# Shaping a nanobody against a plant BRCT domain

The target is a BRCT domain-containing protein from flowering plants (Mesangiospermae). Its site combines acidic side chains, a phenylalanine on a helix and a neighbouring hydrophobic patch.

Target sequence: MTEGSSPAKTFVGVRFLLLGFDPFDEHQVRSKLVDCGGEDVAYYSPNCTHVIVDKIVYDDPVCVAARNDAKTLVTALWVHHSFDVGLPIDPTSALLEAGDLFH

Starting nanobody: EVQLVESGGGLVQPGGSLRLSCAASGYTYGINSMGWYRQAPGKGREFVAAIDRDGKTDYADSVKGRFTISRDNSKNTVYLQMNSLRAEDTAVYYCAAKRRGDYSSAYWGQGTQVTVSS

The predicted pose of the binder on its target:
């Protein structure tokens, strides 16, 4: 049995930009965000709250900008784990748990 | 650099079928999945289907059960079989690919027109 949808409100208030995903992974991530209240923005702007990347490249200009602008910079693992739990998890917890989530 | 070329678009009656092809050429190392998107006039680009390198597929809810994505590794080609076509499927269909972790723009084909006339 597949898990049912997470609560529709998990990502309410999340205005996200997705970067660096191939088509399959992008659809998986976008669907979870949008289905649970997230808003897909077209580009990096003051309205964007979350920059969600396939892999963090520390010195990439977008990652530098996100840190400088105090936006939440996370990978898809944050989305998948938050979806599974039904609430937005701590972004730093998602980074620490990357290896454990696949076992 | 990767080049994507779509073909197989055309005019079809409601309830009909059409098969799109996307041939990839050039340096395809690092591309894990490819996808199909569509854009109707005056609307934004919409996800249709994707297939990863292991052959796993996913679809937009609006096309599930009607469209099938597949790949032929020997021809470096991805297909979209579209059955039970409806007027709302009318769009330019684009093939897309992207290297994982690349923040730059995806590779896109030129598009192929699909028109479902009632």
């Amino acid at each position: 049995m597949t898990e049912g949808s997470s609560p529709a409100k998990t990502f309410v208030g999340v205005r996200f930009l997705l970067l660096g995903f191939d088509p399959f992974d992008e659809h998986q991530v976008r669907s979870k965000l949008v289905d649970c209240g997230g808003e897909d923005v077209a580009y990096y702007s003051p309205n964007c709250t979350h920059v969600i990347v396939d892999k963090i490249v520390y010195d990439d200009p977008v990652c530098v900008a996100a840190r400088n602008d105090a936006k939440t910079l996370v990978t898809a693992l944050w989305v998948h784990h938050s979806f599974d739990v039904g609430l937005p998890i701590d972004p730093t917890s998602a980074l620490l748990e990357a290896g454990d989530l696949f076992h | 650099e990767v080049q994507l070329v779509e073909s197989g678009g055309g005019l079809v009656q409601p309830g009909g079928s059409l098969r799109l092809s996307c041939a990839a050429s050039g340096y395809t190392y690092g591309i894990n999945s490819m996808g199909w998107y569509r854009q109707a006039p005056g609307k934004g680009r919409e996800f249709v289907a994707a297939i990863d390198r292991d052959g796993k597929t996913d679809y937009a809810d609006s096309v599930k059960g009607r469209f099938t994505i597949s790949r032929d590794n020997s021809k470096n080609t991805v297909y979209l079989q579209m059955n039970s076509l409806r007027a709302e499927d009318t769009a330019v269909y684009y093939c897309a690919a992207k290297r994982r972790g690349d923040y730059s723009s995806a590779y896109w084909g030129q598009g192929t027109q699909v028109t479902v006339s009632s």

Every structure here is a model, and every binding outcome is computed rather than measured. Numbering is sequential along each chain, not by an antibody scheme. Each round mutates the working design, the best binder so far.

## 1. Asparagine 32 to serine

In the binder's CDR1 loop, Asn32 grazes target Asp22. With serine here, how does binding compare with the starting design?

Result: It is predicted to bind worse. No reliable arrangement of the complex emerges, and so faint a contact explains little.

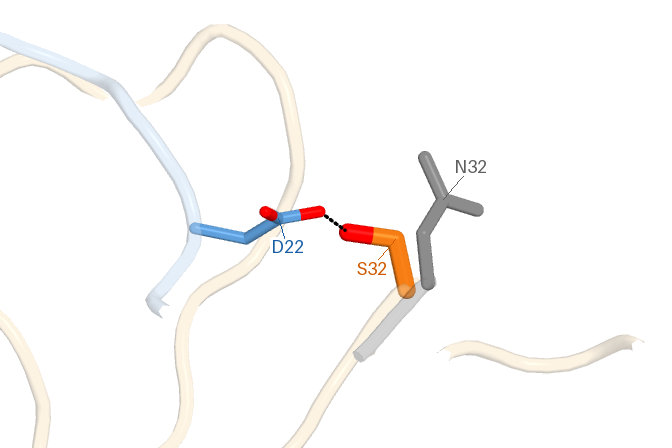
Asparagine 32 (gray) to serine (orange), with target Asp22 (blue). Here and below, any dashes link polar atoms that lie close in one sampled model; only those that persist from model to model count as bonds in the text.

## 2. Alanine 106 to lysine

Ala106, in CDR3, has no lasting contact with the target. Does lysine do anything to binding?

Result: Yes, it weakens predicted binding. The variant cannot be placed with confidence, leaving the cause open.

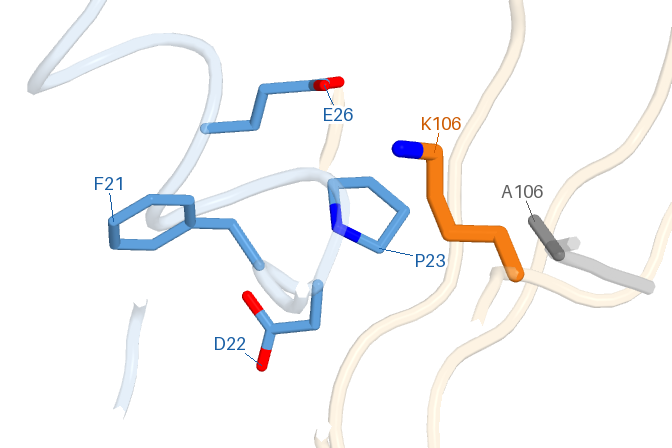
Alanine 106 to lysine, overlaid on the earlier pose, with target Phe21, Asp22, Pro23 and Glu26.

## 3. Aspartate 52 to tyrosine

Asp52, in CDR2, brushes target Phe24. Does tyrosine raise binding?

Result: It doesn't; predicted binding falls sharply. The modelled placement is uncertain, but the ring may be too bulky here.

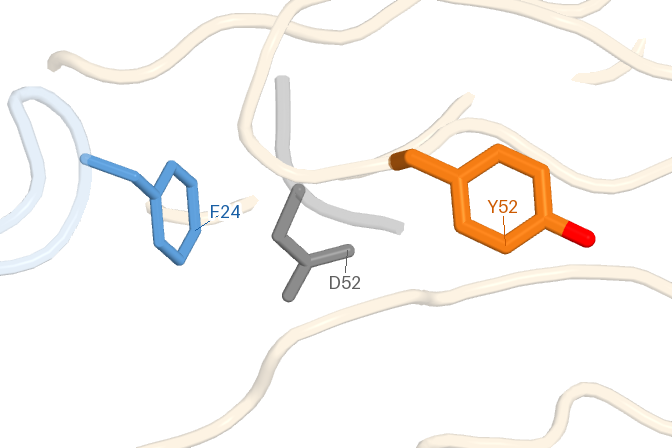
Aspartate 52 to tyrosine, with target Phe24.

## 4. Threonine 57 to phenylalanine

Thr57, in CDR2, only just reaches target Phe24. How does a phenylalanine variant fare?

Result: It is predicted to fare worse. There is no dependable complex to show why.

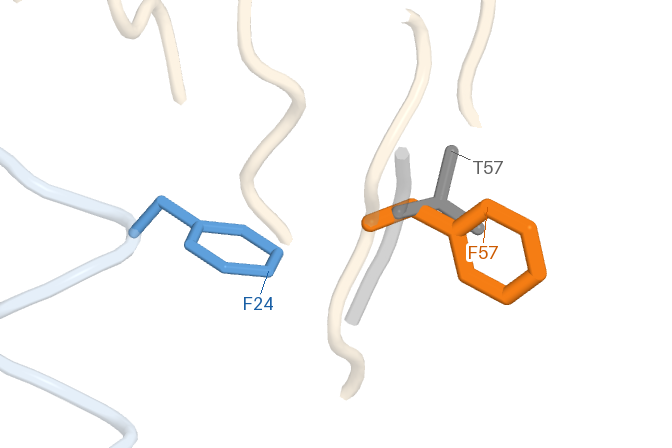
Threonine 57 to phenylalanine, overlaid on the earlier pose, with target Phe24.

## 5. Serine 33 to tyrosine

Ser33, in CDR1, nestles against target Asp22 and Phe24, hydrogen-bonding to the aspartate and to the phenylalanine's backbone. What is the consequence of tyrosine?

Result: Greatly reduced binding is predicted, with no settled geometry. A large ring probably cannot fit where serine does.

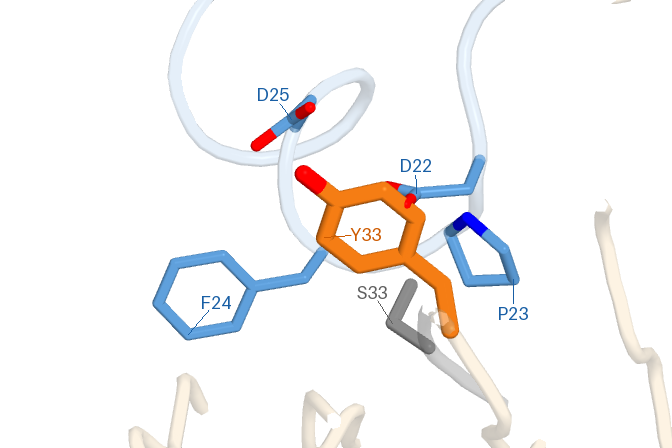
Serine 33 to tyrosine, overlaid on the earlier pose, with target Asp22 through Asp25.

## 6. Serine 33 to arginine

Arginine now replaces the same serine beside target Asp22 and Phe24. How does this compare with the working design?

Result: It is expected to bind worse, and its placement is unclear. Positive charge suits an acidic neighbourhood, but apparently cannot make up for the added size.

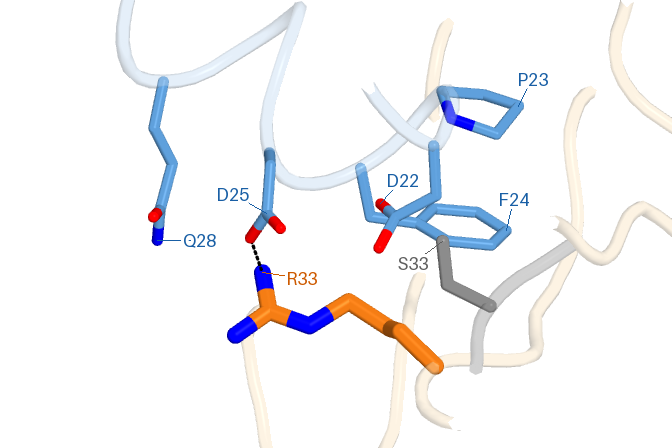
Serine 33 to arginine, with target Asp22 through Asp25 and Gln28.

## 7. Serine 33 to valine

Valine puts a branched hydrocarbon where Ser33 bonds to target Asp22 and the Phe24 backbone. Does binding change at all?

Result: Yes, it weakens greatly in the model, which finds no convincing fit. Even modest bulk, without a hydroxyl, seems costly.

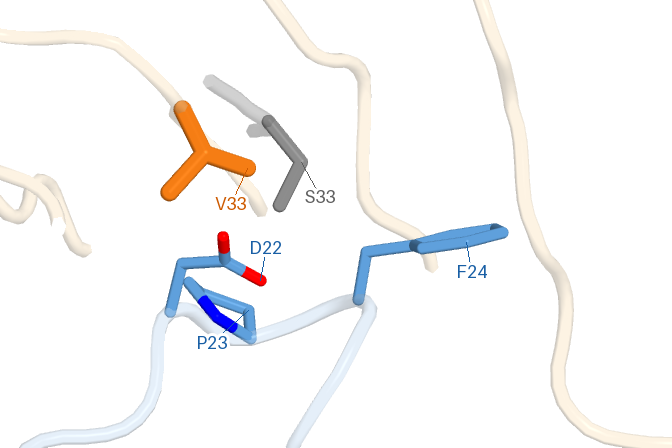
Serine 33 to valine, with target Asp22, Pro23 and Phe24.

## 8. Methionine 34 to tyrosine

Met34, in CDR1, makes glancing contact with target Pro23. Does tyrosine raise binding?

Result: It does, by a large predicted margin, and the mutation is kept. Tyr34 still only skims Pro23, while hydrogen bonds from binder Ser33 to target Asp22 and binder Tyr37 to target Glu26 disappear. The contacts do not explain the gain.

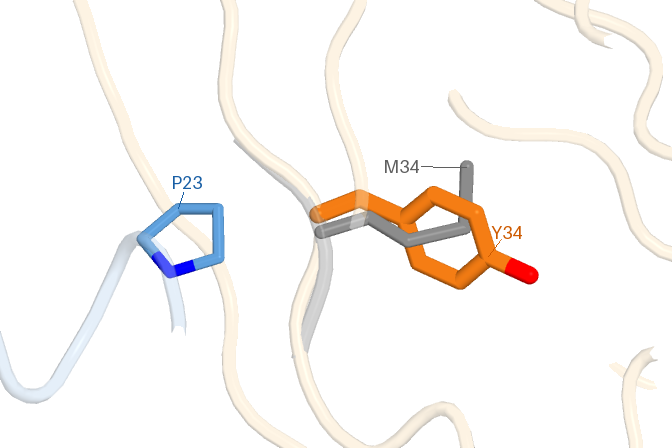
Methionine 34 to tyrosine, with target Pro23.

## 9. Alanine 106 to lysine

With Tyr34 in the binder, Ala106 still lacks a steady target partner. How does lysine fare in this setting?

Result: It is predicted to fare better and joins the working design. Lys106 forms a salt bridge with target Glu26, a likely source of the gain, and binder Ser33 regains its bond to target Asp22. The same mutation lost in round 2, so its value appears to depend on Tyr34.

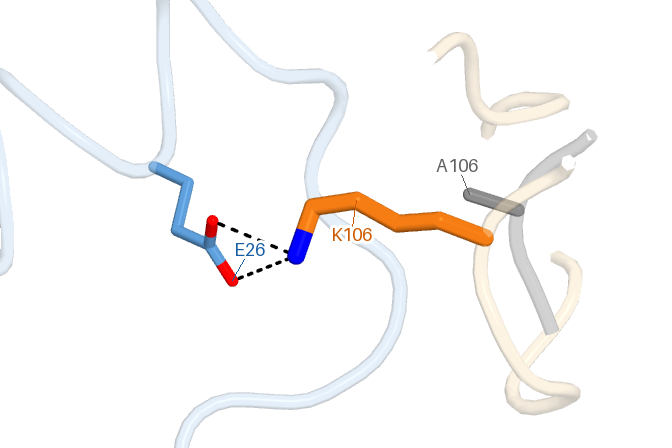
Alanine 106 to lysine, with target Glu26.

## 10. Lysine 98 to phenylalanine

Lys98, in CDR3, lies along the target loop of Gly20, Phe21 and Asp22. What follows from phenylalanine?

Result: Much reduced predicted binding, without a well-defined complex. A rigid, neutral ring may suit this acidic stretch less than a flexible, positive chain.

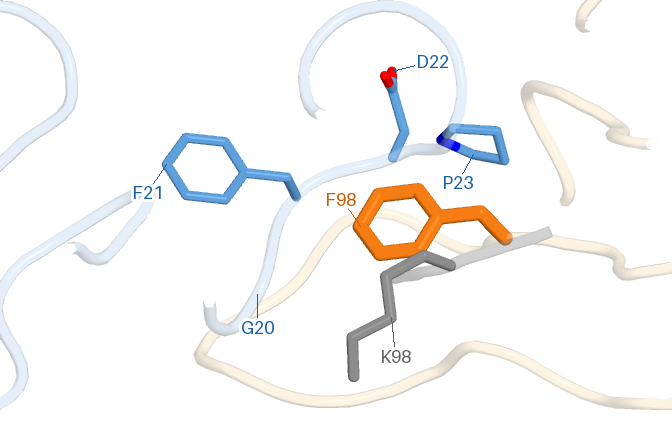
Lysine 98 to phenylalanine, with target Gly20 through Pro23.

## 11. Aspartate 52 to threonine

Binder Asp52 now rests against target Phe24. With threonine, how does binding compare?

Result: It is predicted to bind better, and Thr52 is carried forward. The Phe24 contact persists, and binder Lys106 now also meets target Pro23. A compact, uncharged residue is plausibly a better neighbour for an aromatic ring on an acidic surface.

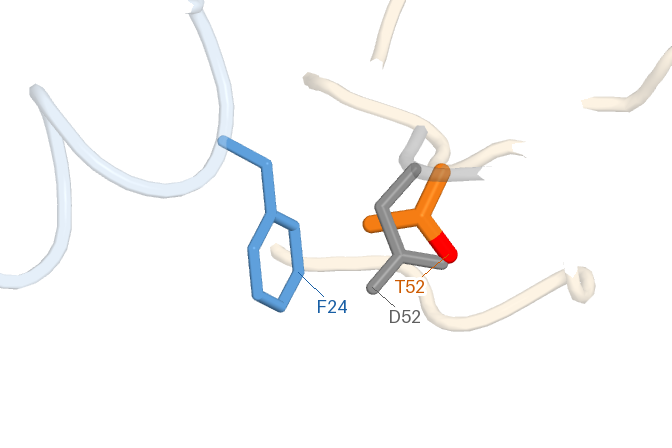
Aspartate 52 to threonine, with target Phe24.

## 12. Lysine 98 to arginine

Binder Lys98 contacts target Gly20, Phe21 and Asp22. Does arginine make any difference?

Result: Not really; the prediction is neutral, and lysine stays. Arg98 touches target Gly20, hydrogen-bonds to the Phe21 backbone and forms a salt bridge with Glu26. Binder Ser33, Arg100 and Gly101 gain contacts, while Lys106 loses target Pro23. Either long, positive side chain seems to serve.

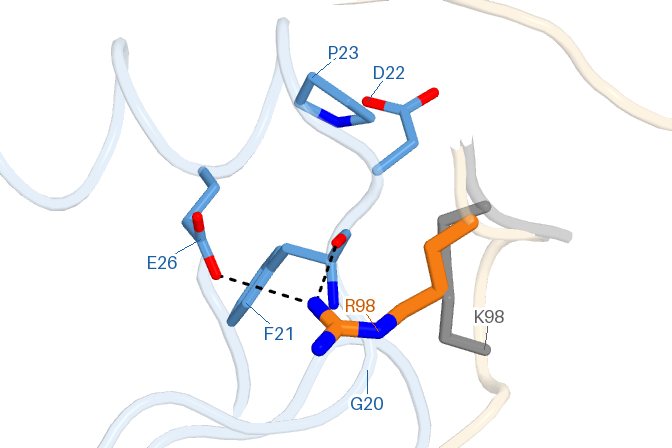
Lysine 98 to arginine, with target Gly20 through Pro23 and Glu26.

## 13. Threonine 52 to tryptophan

Binder Thr52 sits against target Phe24. Does tryptophan raise binding?

Result: It doesn't; computed binding drops steeply, and no trustworthy placement remains. As with tyrosine here, crowding is the likely cause.

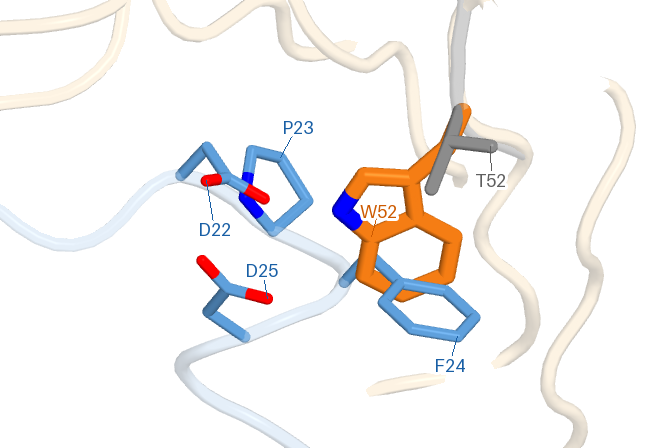
Threonine 52 to tryptophan, overlaid on the earlier pose, with target Asp22 through Asp25.

## 14. Aspartate 102 to asparagine

Asp102, in CDR3, scarcely reaches target Gly20. How does uncharged asparagine fare?

Result: About equally in the prediction, so aspartate remains. Asn102 is just as peripheral, suggesting that this charge matters little.

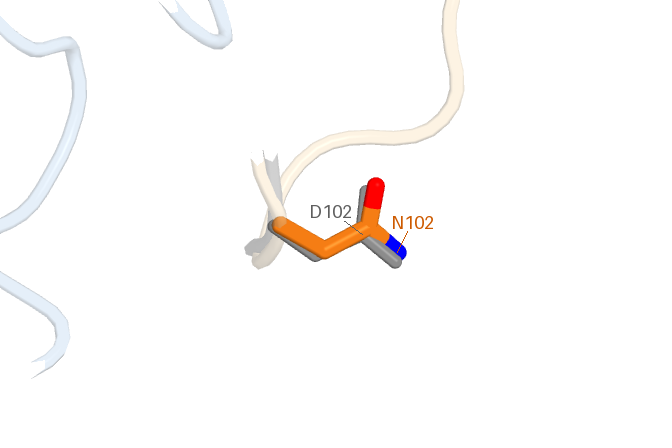
Aspartate 102 to asparagine, with no target residue near enough to draw.

## 15. Lysine 56 to arginine

Lys56, in CDR2, leans on target Phe24. What is the consequence of arginine?

Result: Essentially unaltered predicted binding, and lysine is retained. Arg56 makes the same contact, probably because either long chain can lie against the ring.

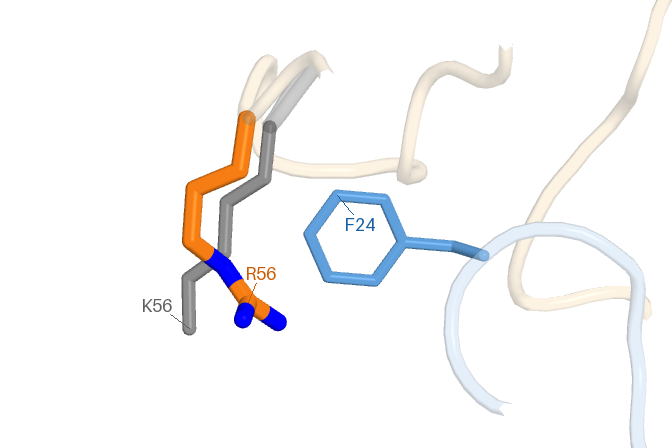
Lysine 56 to arginine, with target Phe24.

## 16. Arginine 100 to leucine

Arg100, in CDR3, forms salt bridges with target Asp22, Asp25 and Asp54. With leucine, how does the binder compare?

Result: It is predicted to bind comparably, and arginine stays. Leu100 gives up the bridges and simply rests against Asp22. Their attraction may be largely offset by the cost of stripping water from the charges.

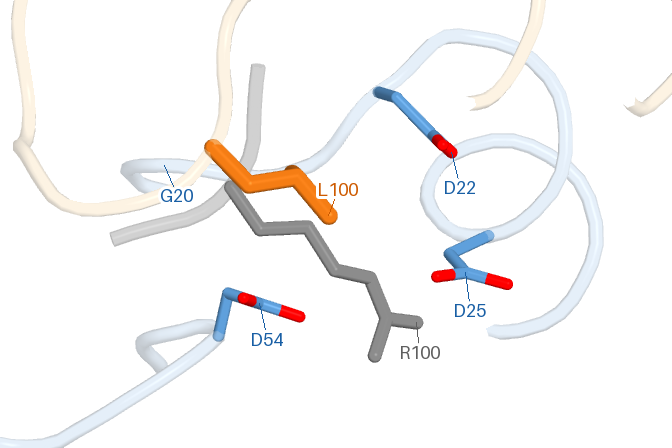
Arginine 100 to leucine, with target Gly20, Asp22, Asp25 and Asp54.

## 17. Tyrosine 103 to tryptophan

Tyr103, in CDR3, tucks among target Leu19, Val53, Val57, Asp60 and Cys63, hydrogen-bonding to the backbone of Lys55 and Val57. Does tryptophan affect binding?

Result: Yes, modelled binding weakens. Trp103 occupies much the same patch, trading target Val57 for Val62 and bonding to Asp60. Losing the backbone bonds probably outweighs this, along with the contacts gained by binder Ser33 and Gly101.

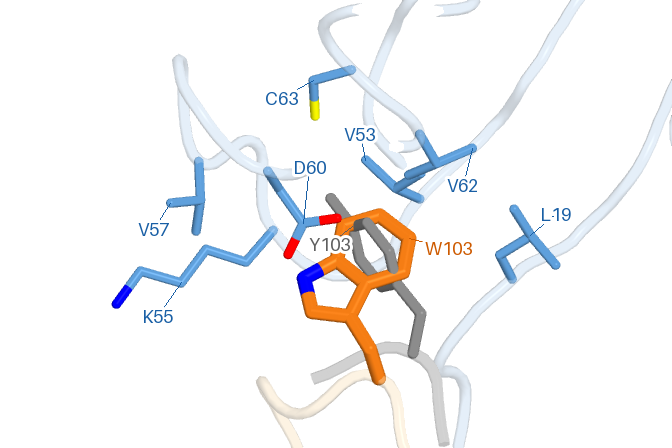
Tyrosine 103 to tryptophan, with target Leu19, Val53, Lys55, Val57, Asp60, Val62 and Cys63.

## 18. Serine 33 to valine

In the working design, Ser33 bonds to target Asp22 and the Phe24 backbone. Does valine raise binding in this setting?

Result: It doesn't; predicted binding is far lower, with the geometry unresolved. Unlike lysine at 106, valine is not rescued by the intervening changes.

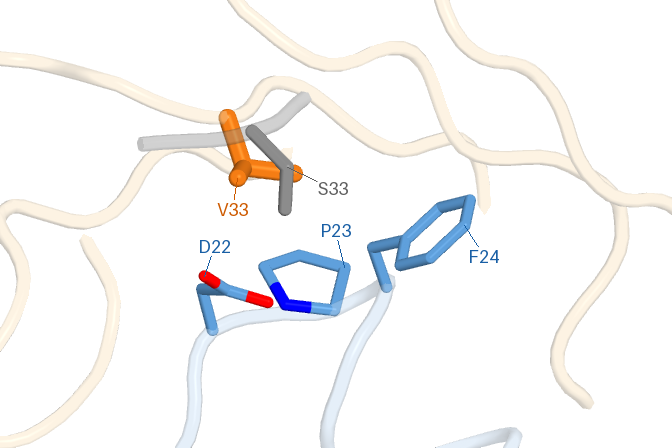
Serine 33 to valine, with target Asp22, Pro23 and Phe24.

## 19. Serine 33 to leucine

Leucine replaces the same serine beside target Asp22 and Phe24. How does it fare?

Result: Far worse in the prediction, with no clear docking position. Like every replacement tried here, it probably outgrows a tight, polar space.

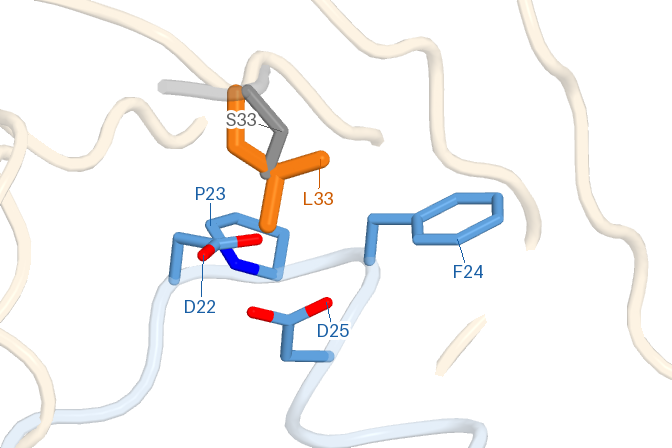
Serine 33 to leucine, overlaid on the earlier pose, with target Asp22 through Asp25.

## What this target wants

The best design carries methionine 34 to tyrosine, aspartate 52 to threonine and alanine 106 to lysine. It is predicted to bind far better than the start, through a confidently modelled interface.

Final sequence: EVQLVESGGGLVQPGGSLRLSCAASGYTYGINSYGWYRQAPGKGREFVAAITRDGKTDYADSVKGRFTISRDNSKNTVYLQMNSLRAEDTAVYYCAAKRRGDYSSKYWGQGTQVTVSS

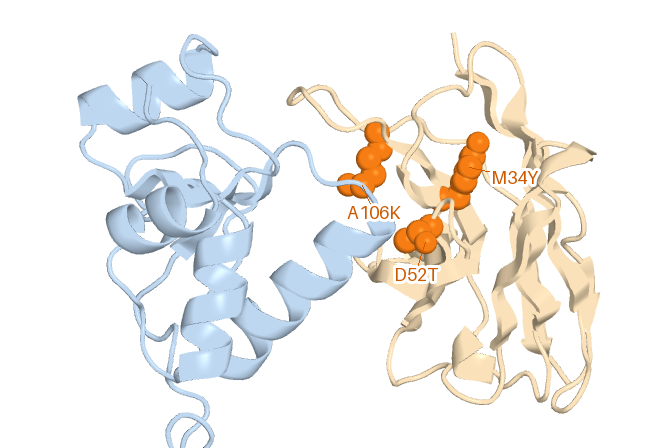
The final complex, with the target pale blue, the binder pale orange and the mutated side chains as orange spheres.

The predictions favor a small, polar serine at binder position 33, beside target Asp22, and tyrosine at 103, where hydrophobic packing combines with backbone hydrogen bonds. They favor a long, positive side chain at 98 and a compact, neutral threonine at 52, which joins binder Ala50, Lys56 and Asp58 around target Phe24. Tyrosine at 34 helps for reasons the contacts leave unexplained, and with it present, lysine at 106 pairs with target Glu26. Charge at binder positions 100 and 102 appears less important.

The models argue against enlarging binder residue 33, shortening Asn32 to serine, exchanging Tyr103 for tryptophan, or placing aromatic rings at 52, 57 or 98.